Q: The target is the cyanophage baseplate Pam3 plug gp18 domain-containing protein from Myxococcia.

Target sequence: MIFTVPCTPDGASRWTQTSALDGVNFVLTFDWNQRMGRWMLSLADSRGGAIRSGMILNVDVPLLRGVVDSRRPRGELVVMDASGAGDLDPGFSDLGSRFLLLYLDAAELGR

Starting minibinder: SLIGFLRMFAESDAEIVRRHGSILLREAEELAARARLSDDEILAALEAIADSYSDDHDRRMAAMLLRYWEIFQ

A model of the two together, with the target as the first chain:
Amino acid sequence: MIFTVPCTPDGASRWTQTSALDGVNFVLTFDWNQRMGRWMLSLADSRGGAIRSGMILNVDVPLLRGVVDSRRPRGELVVMDASGAGDLDPGFSDLGSRFLLLYLDAAELGR
Amino acid sequence: SLIGFLRMFAESDAEIVRRHGSILLREAEELAARARLSDDEILAALEAIADSYSDDHDRRMAAMLLRYWEIFQ
């Protein structure tokens, strides 16, 4: 199953939300890096313990592939450009709209 | 399997992902119904079908979903 992780920045350049990934709660922090012109994602367990910080949100990148922490979600996170253009990464105003943060569950990845 | 992977997209909660995944899934199932094909043979056929779509958005979305199969192997 592929699930959309909701991203509702409401004009904020930084926010934190709790998201259930494969039924387990994780803390996600989104932070806009103005100098780079990119969103950054940090992932923590349900108690706030950092798992991976500062992942740059580029399209079509399996964000968790290099994360060896045993607490990580078992599936995968990826940003998809729902316009199909594939020419840009998420900007300040279109994360959660044109650009979808998707979670691919562990069963589909053979885990 | 490629068909299983495409079914995952066809069952997505995101309408645009579900729509394009369903199109590719139907094409893959039709191919598999006519002949015993490997995942690589189905993939090659789907890439050819997707390249033939007249709508630019449809072509790009189909190509992207098929690349995800390779990315997530």

A: Every structure and binding effect here is inferred by computation, not observed in an experiment.

Q: The first trial changes the binder's methionine 64 to leucine. In the last helix, Met64 packs against target Met80. What happens?

A: The edit is predicted to stabilize the complex, and this design becomes the template for further edits. Leu64 keeps the Met80 contact, though binder Val17 loses its own. Leucine is less flexible than methionine, so it may fill the same hydrophobic spot at less cost.

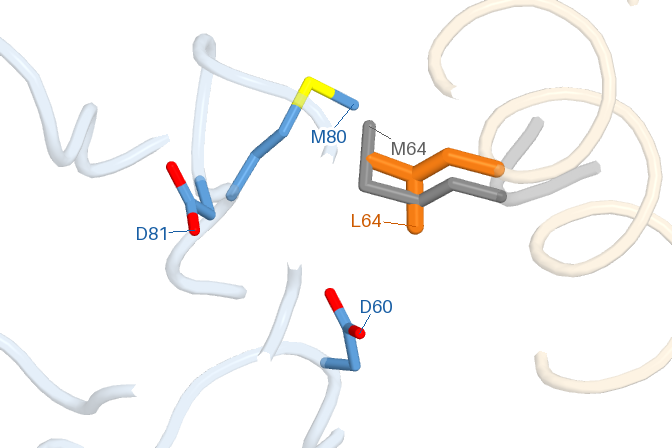
Methionine 64 to leucine near target Asp60, Met80 and Asp81, with the old side chain gray, the new one orange and target residues blue. Each close-up shows one of several predicted models, with close polar atoms joined by dashes; a bond that most other predictions lack is treated as absent in the text.

Q: In the same helix, what about alanine 62 to leucine with leucine 65 to isoleucine? Ala62 has no steady target contact, while Leu65 rests on target Met80.

A: The pair is predicted to stabilize the complex greatly and joins the template. Neither new residue holds a target contact, but binder Met8 and Asp13 gain backbone hydrogen bonds with target Ile2. Altered packing within the binder may position that stretch better, though neither edit can be credited alone.

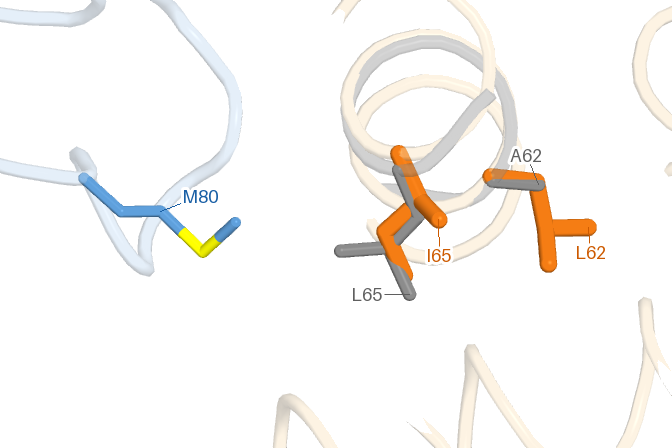
Leucine 65 to isoleucine and alanine 62 to leucine, with target Met80.

Q: Next come glutamate 11 to asparagine and isoleucine 65 to valine. Glu11, in the first helix, lies against target Met1, and Ile65 has no lasting partner on the target.

A: Predicted stability is about the same, so the template stays. Asn11 only grazes target Met1 and Ile2, Val65 makes no steady contact, and binder Ser12 gains a hydrogen bond to the Ile2 backbone. The packing on Met1 seems dispensable, or is offset.

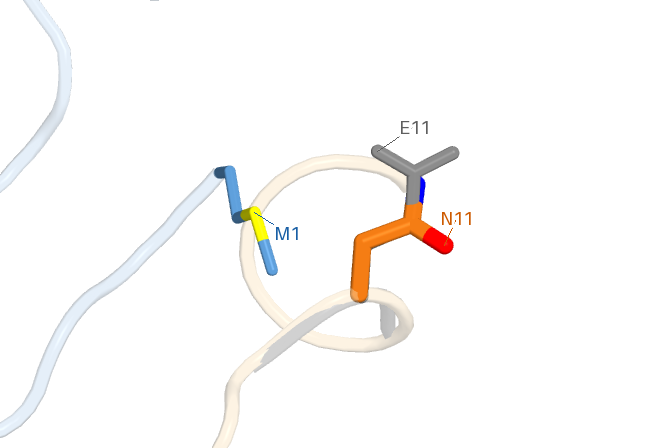
Glutamate 11 to asparagine, beside target Met1.

Q: How does aspartate 13 to serine fare? This loop residue pairs its backbone with target Ile2, packs on Phe3 and Thr4, and hydrogen bonds to Thr4's side chain and backbone.

A: It is predicted to destabilize the complex severely and is dropped. Ser13 retains the bonds to the target backbone but loses the packing and the bond to Thr4's side chain. Serine is probably too short to engage this strand as aspartate does.

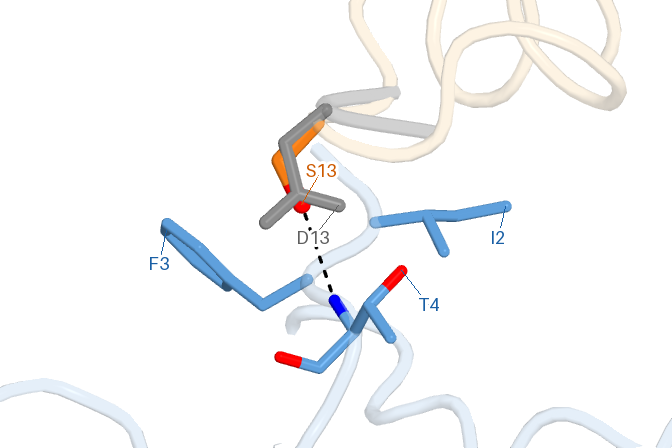
Aspartate 13 to serine, with target Ile2, Phe3 and Thr4.

Q: Suppose we combine glutamate 11 to isoleucine, isoleucine 16 to phenylalanine and isoleucine 65 to aspartate. Glu11 touches target Met1, Ile16 in the second helix touches target Ala82, and Ile65 has no steady contact.

A: The set is predicted to destabilize the complex greatly and is discarded. No reliable pose emerges, so contacts cannot explain it. A charge at the previously hydrophobic position 65 might upset the fold, but the other edits could equally be responsible.

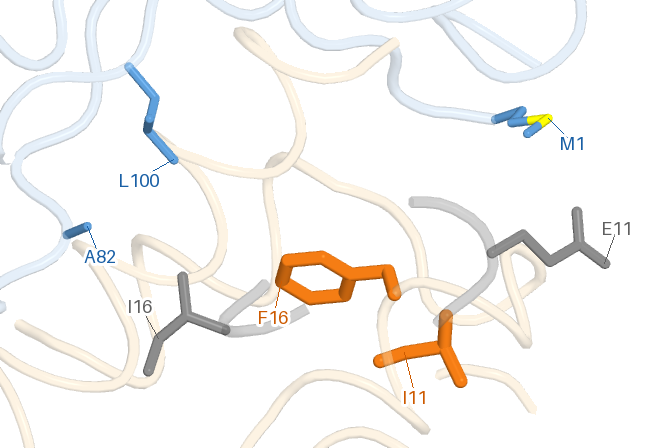
Isoleucine 16 to phenylalanine and glutamate 11 to isoleucine, laid onto the template's pose near target Met1, Ala82 and Leu100.

Q: Now take glutamate 11 to tyrosine, leucine 64 to tyrosine and tyrosine 68 to asparagine. Glu11 meets target Met1, and Leu64 meets Met80. Tyr68 packs on target Asp60, Val78 and Met80, hydrogen bonding to Asp60 and the Val79 backbone.

A: Together they are predicted to destabilize the complex sharply, and none is kept. Tyr11 skims Met1, and Asn68 scarcely reaches Asp60 and Met80. Tyr64 packs on target Asp60, Met80 and Asp81, hydrogen bonding to Asp60 and the Asp81 backbone. Those gains may not replace the ring at 68, although this trial does not isolate it.

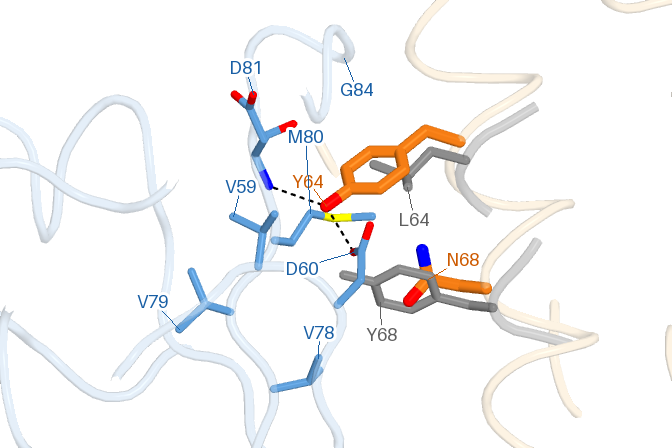
Leucine 64 to tyrosine and tyrosine 68 to asparagine, with target Asp60, Val78, Val79, Met80 and Asp81.

Q: Val17, in the second helix, only brushes target Met80, Leu100 and Leu102. What does valine 17 to tryptophan do?

A: This edit is predicted to destabilize the complex heavily and is left out. Trp17 packs on Met80 and Leu102, but binder Met8 and Asp13 lose their backbone bonds to target Ile2, and Ser12 loses its packing there. The bulky ring probably pushes that stretch away from the strand.

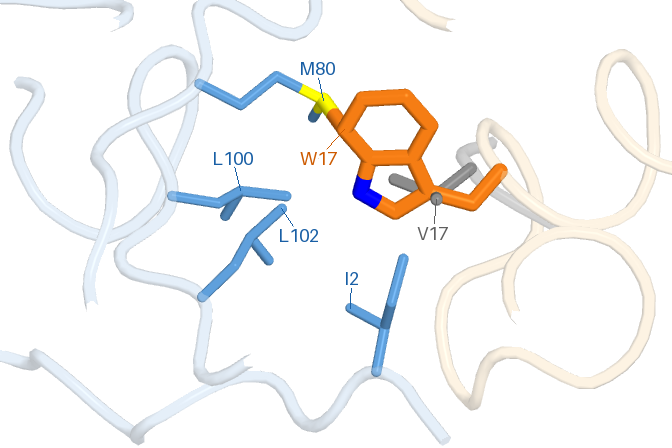
Valine 17 to tryptophan, among target Ile2, Met80, Leu100 and Leu102.

Q: And serine 54 to proline, in a loop with no steady target contact?

A: The predicted effect is negligible, and the template stands. Pro54 also stays off the target, while binder Ser12 gains a hydrogen bond to the target's Ile2 backbone. The loop apparently tolerates proline's rigidity.

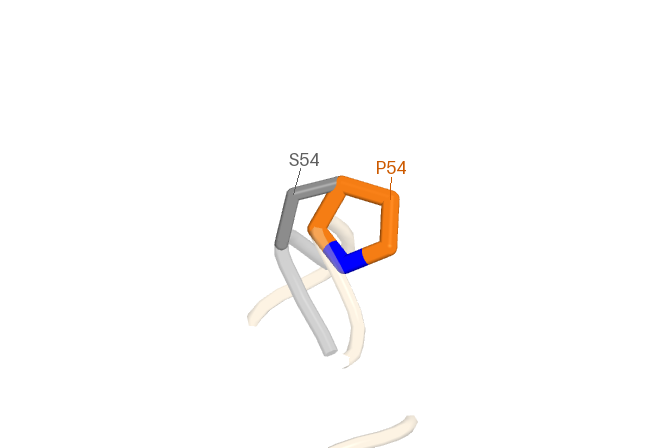
Serine 54 to proline, with no target residue close enough to draw.

Q: What follows from alanine 14 to serine plus leucine 64 to arginine? Ala14, in a loop, lightly touches target Thr4 and Leu100, and Leu64 packs on Met80.

A: The pair is predicted to destabilize the complex and is not adopted. Ser14 keeps the same faint contacts. Arg64 still packs on Met80, adding a salt bridge to target Asp60 and a hydrogen bond to the Ala85 backbone. These may not repay the cost of ordering and partly burying a long, charged side chain, though Ser14 could contribute.

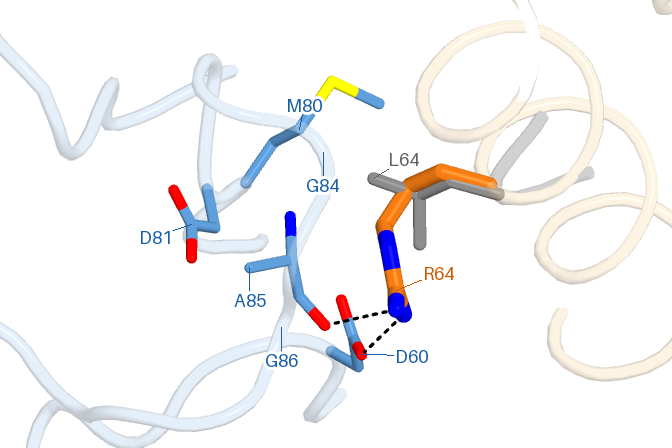
Leucine 64 to arginine, with target Asp60, Met80 and Ala85.

Q: Near the binder's end, Phe72 packs against target Pro62, Glu76, Val78 and Leu104. What about phenylalanine 72 to arginine?

A: It is predicted to destabilize the complex greatly, so Phe72 stays. Arg72 merely grazes target Arg65, and binder Ile71 loses its packing on Pro62. This mostly hydrophobic patch likely suits a ring better than a charge, and Arg65 may add repulsion.

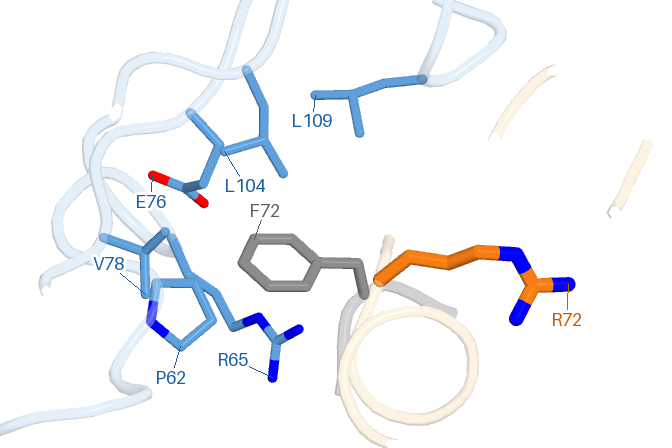
Phenylalanine 72 to arginine, near target Pro62, Arg65, Glu76, Val78 and Leu104.

Q: Consider alanine 14 to leucine, tyrosine 68 to phenylalanine and phenylalanine 72 to serine. Ala14 skims target Thr4 and Leu100, Tyr68 bonds to target Asp60 and Val79 while covering Val78 and Met80, and Phe72 fills the patch just described.

A: The combination is predicted to destabilize the complex severely and is set aside. No dependable pose is found. Losing the hydroxyl at 68 and the ring at 72 plausibly weakens neighboring anchors, but the edits cannot be separated.

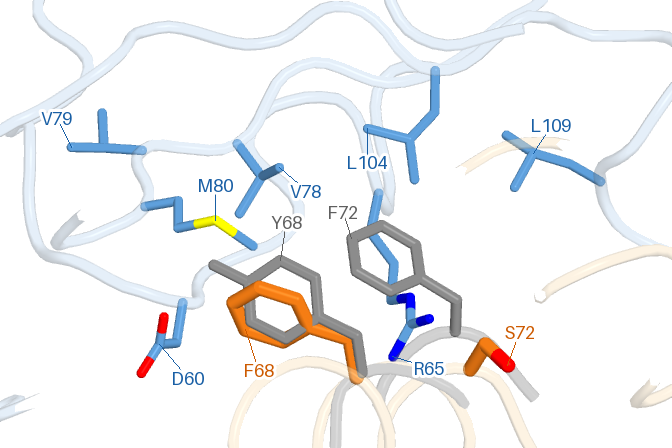
Tyrosine 68 to phenylalanine and phenylalanine 72 to serine, laid onto the template's pose near target Asp60, Val78, Val79, Met80 and Leu104.

Q: What if serine 12 to proline accompanies phenylalanine 72 to arginine? Ser12, in a loop, packs on target Ile2, and Phe72 lies on the patch around target Val78.

A: These edits are predicted to destabilize the complex strongly, and the template is unchanged. The pose is too uncertain to read. Arg72 alone already brings a large predicted loss, so proline's share is unknown.

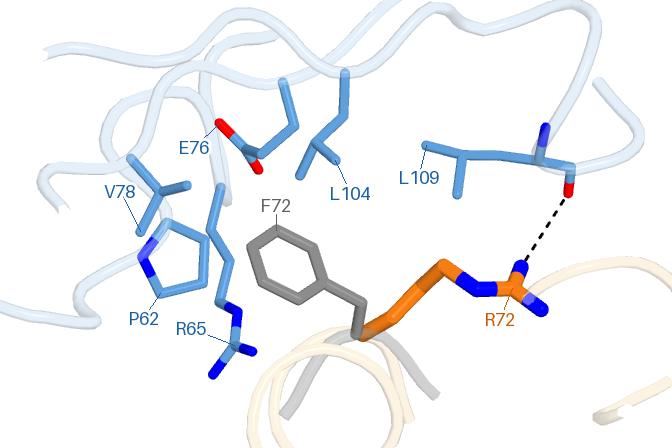
Phenylalanine 72 to arginine, with target Pro62, Glu76, Val78 and Leu104.

Q: In the first helix, Met8 packs on target Met1, Ile2, Leu104 and Glu108, and its backbone bonds to Ile2. How does methionine 8 to phenylalanine turn out?

A: The swap is predicted to destabilize the complex and is not retained. Phe8 touches target Ile2, Glu108 and Leu109, giving up Met1, Leu104 and the backbone bond. A rigid ring may fit here less readily than a flexible chain.

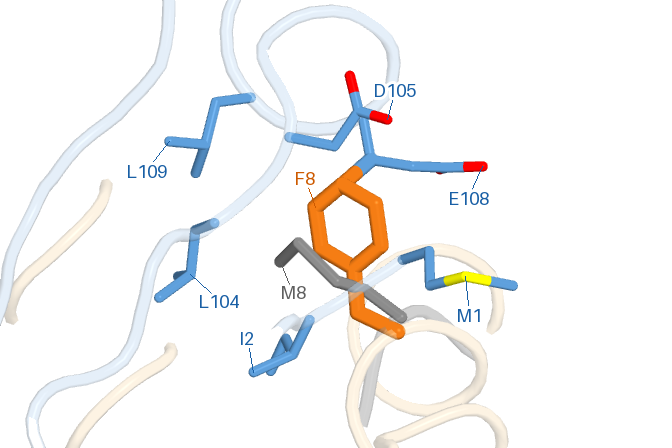
Methionine 8 to phenylalanine, with target Met1, Ile2, Leu104, Glu108 and Leu109.

Q: Leu46, in the third helix, has no steady target contact. What comes of leucine 46 to alanine?

A: Predicted stability is essentially unchanged, and the template keeps leucine. Ala46 makes no steady contact either, so bulk here seems to matter little to the interface.

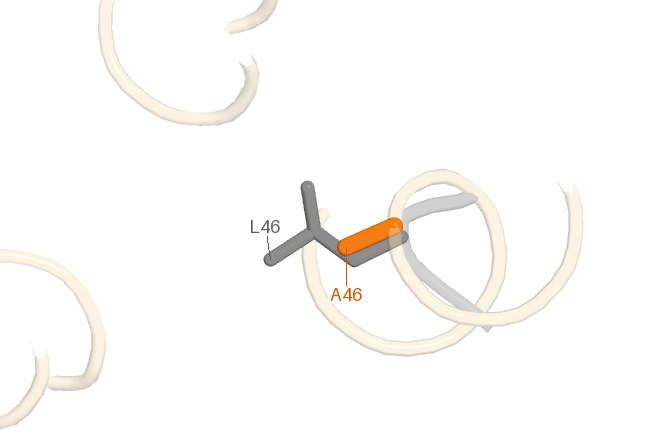
Leucine 46 to alanine, with no target residue near enough to show.

Q: Take phenylalanine 9 to glutamine, histidine 57 to methionine and arginine 60 to glutamate. Phe9 packs on target Ile2. In the last helix, His57 bonds to the target's Ala82 backbone and touches Ser83, while Arg60 rests on target Gly84.

A: They are predicted to destabilize the complex greatly and are dropped, with no trustworthy pose to inspect. The set removes a hydrophobic ring, removes a hydrogen-bonding side chain and reverses a charge, and any of these could matter.

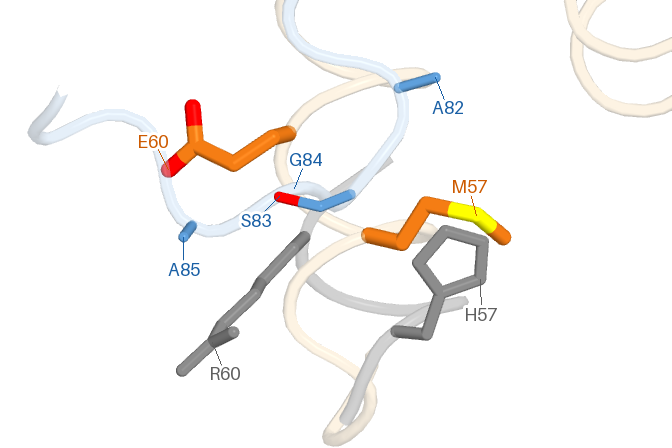
Histidine 57 to methionine and arginine 60 to glutamate, beside target Ala82, Ser83, Gly84 and Ala85.

Q: What about methionine 8 to lysine, serine 12 to alanine and alanine 48 to arginine? Met8 contacts target Met1, Ile2, Leu104 and Glu108, Ser12 touches Ile2, and Ala48 in the third helix has no steady contact.

A: The set is predicted to stabilize the complex and enters the template. Lys8 still packs on Ile2 and, despite losing methionine's other contacts, forms a salt bridge with target Asp105 and hydrogen bonds to the Asp105 and Ala107 backbones. Ala12 keeps Ile2, and Arg48 stays off the target. Binder Ser1, Phe5 and Phe72 gain contacts with target Glu108, Leu109 and Gly110, respectively. A flexible, positive side chain plausibly suits this acidic tail, though the credit belongs to the set.

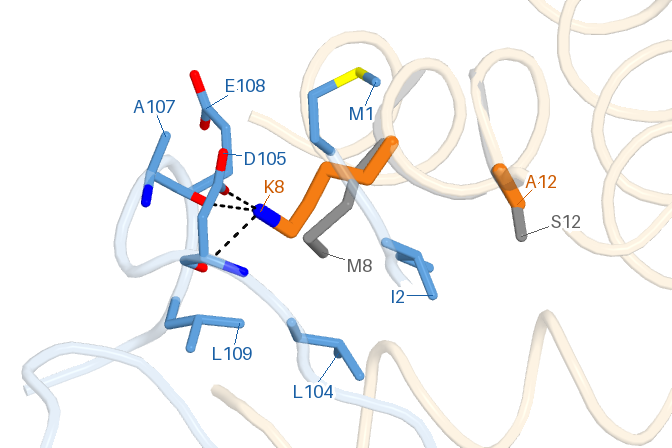
Methionine 8 to lysine and serine 12 to alanine, with target Ile2, Asp105, Ala107, Glu108 and Leu109.

Q: And alanine 35 to glycine, at a loop position without steady target contact?

A: The complex is predicted to be about as stable as before, so the edit is not taken up. Gly35 also stays off the target, and the added flexibility appears harmless.

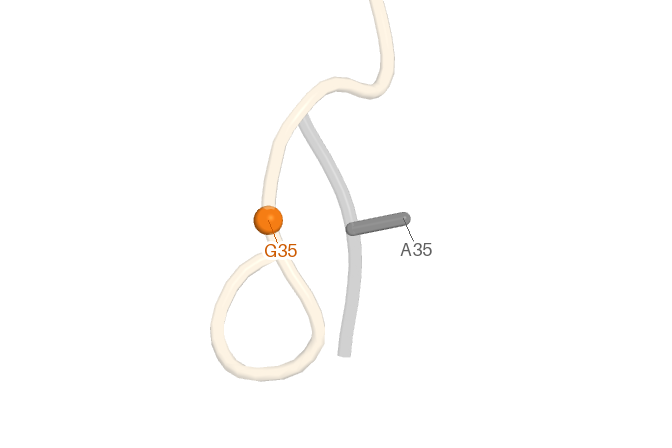
Alanine 35 to glycine, with no target residue close enough to appear.

Q: Which design comes out best overall?

A: The template carrying Lys8, Ala12, Arg48, Leu62, Leu64 and Ile65. It is predicted to form a far more stable complex than the starting design, with a confidently modelled interface.

Final sequence: SLIGFLRKFAEADAEIVRRHGSILLREAEELAARARLSDDEILAALERIADSYSDDHDRRMLALILRYWEIFQ

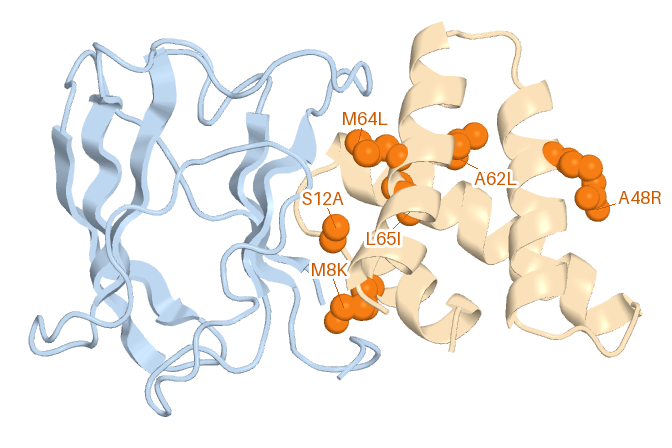
The whole final complex, with the target pale blue, the binder pale orange and side chains that differ from the start as orange spheres.

Q: What does this target want from a binder?

A: Along the target's first strand, the predictions favor binder Asp13 bonding to Ile2 and Thr4, with Phe9 and a small residue at 12 packing on Ile2. In the last helix, they favor leucine at 64 on target Met80 and an aromatic ring at 72 on target Pro62, Val78 and Leu104. Tyr68, spanning target Asp60 to Met80, and His57 and Arg60, on the target's Ala82 to Gly84 loop, look worth keeping, though they are only edited in combinations. Lys8 facing target Asp105, and Leu62 with Ile65 behind the interface, are favored as parts of their sets.

The predictions disfavor serine at 13, bulky rings at 8 or 17, arginine at 72 and probably arginine at 64. New contacts appear to help only when the existing anchors stay seated.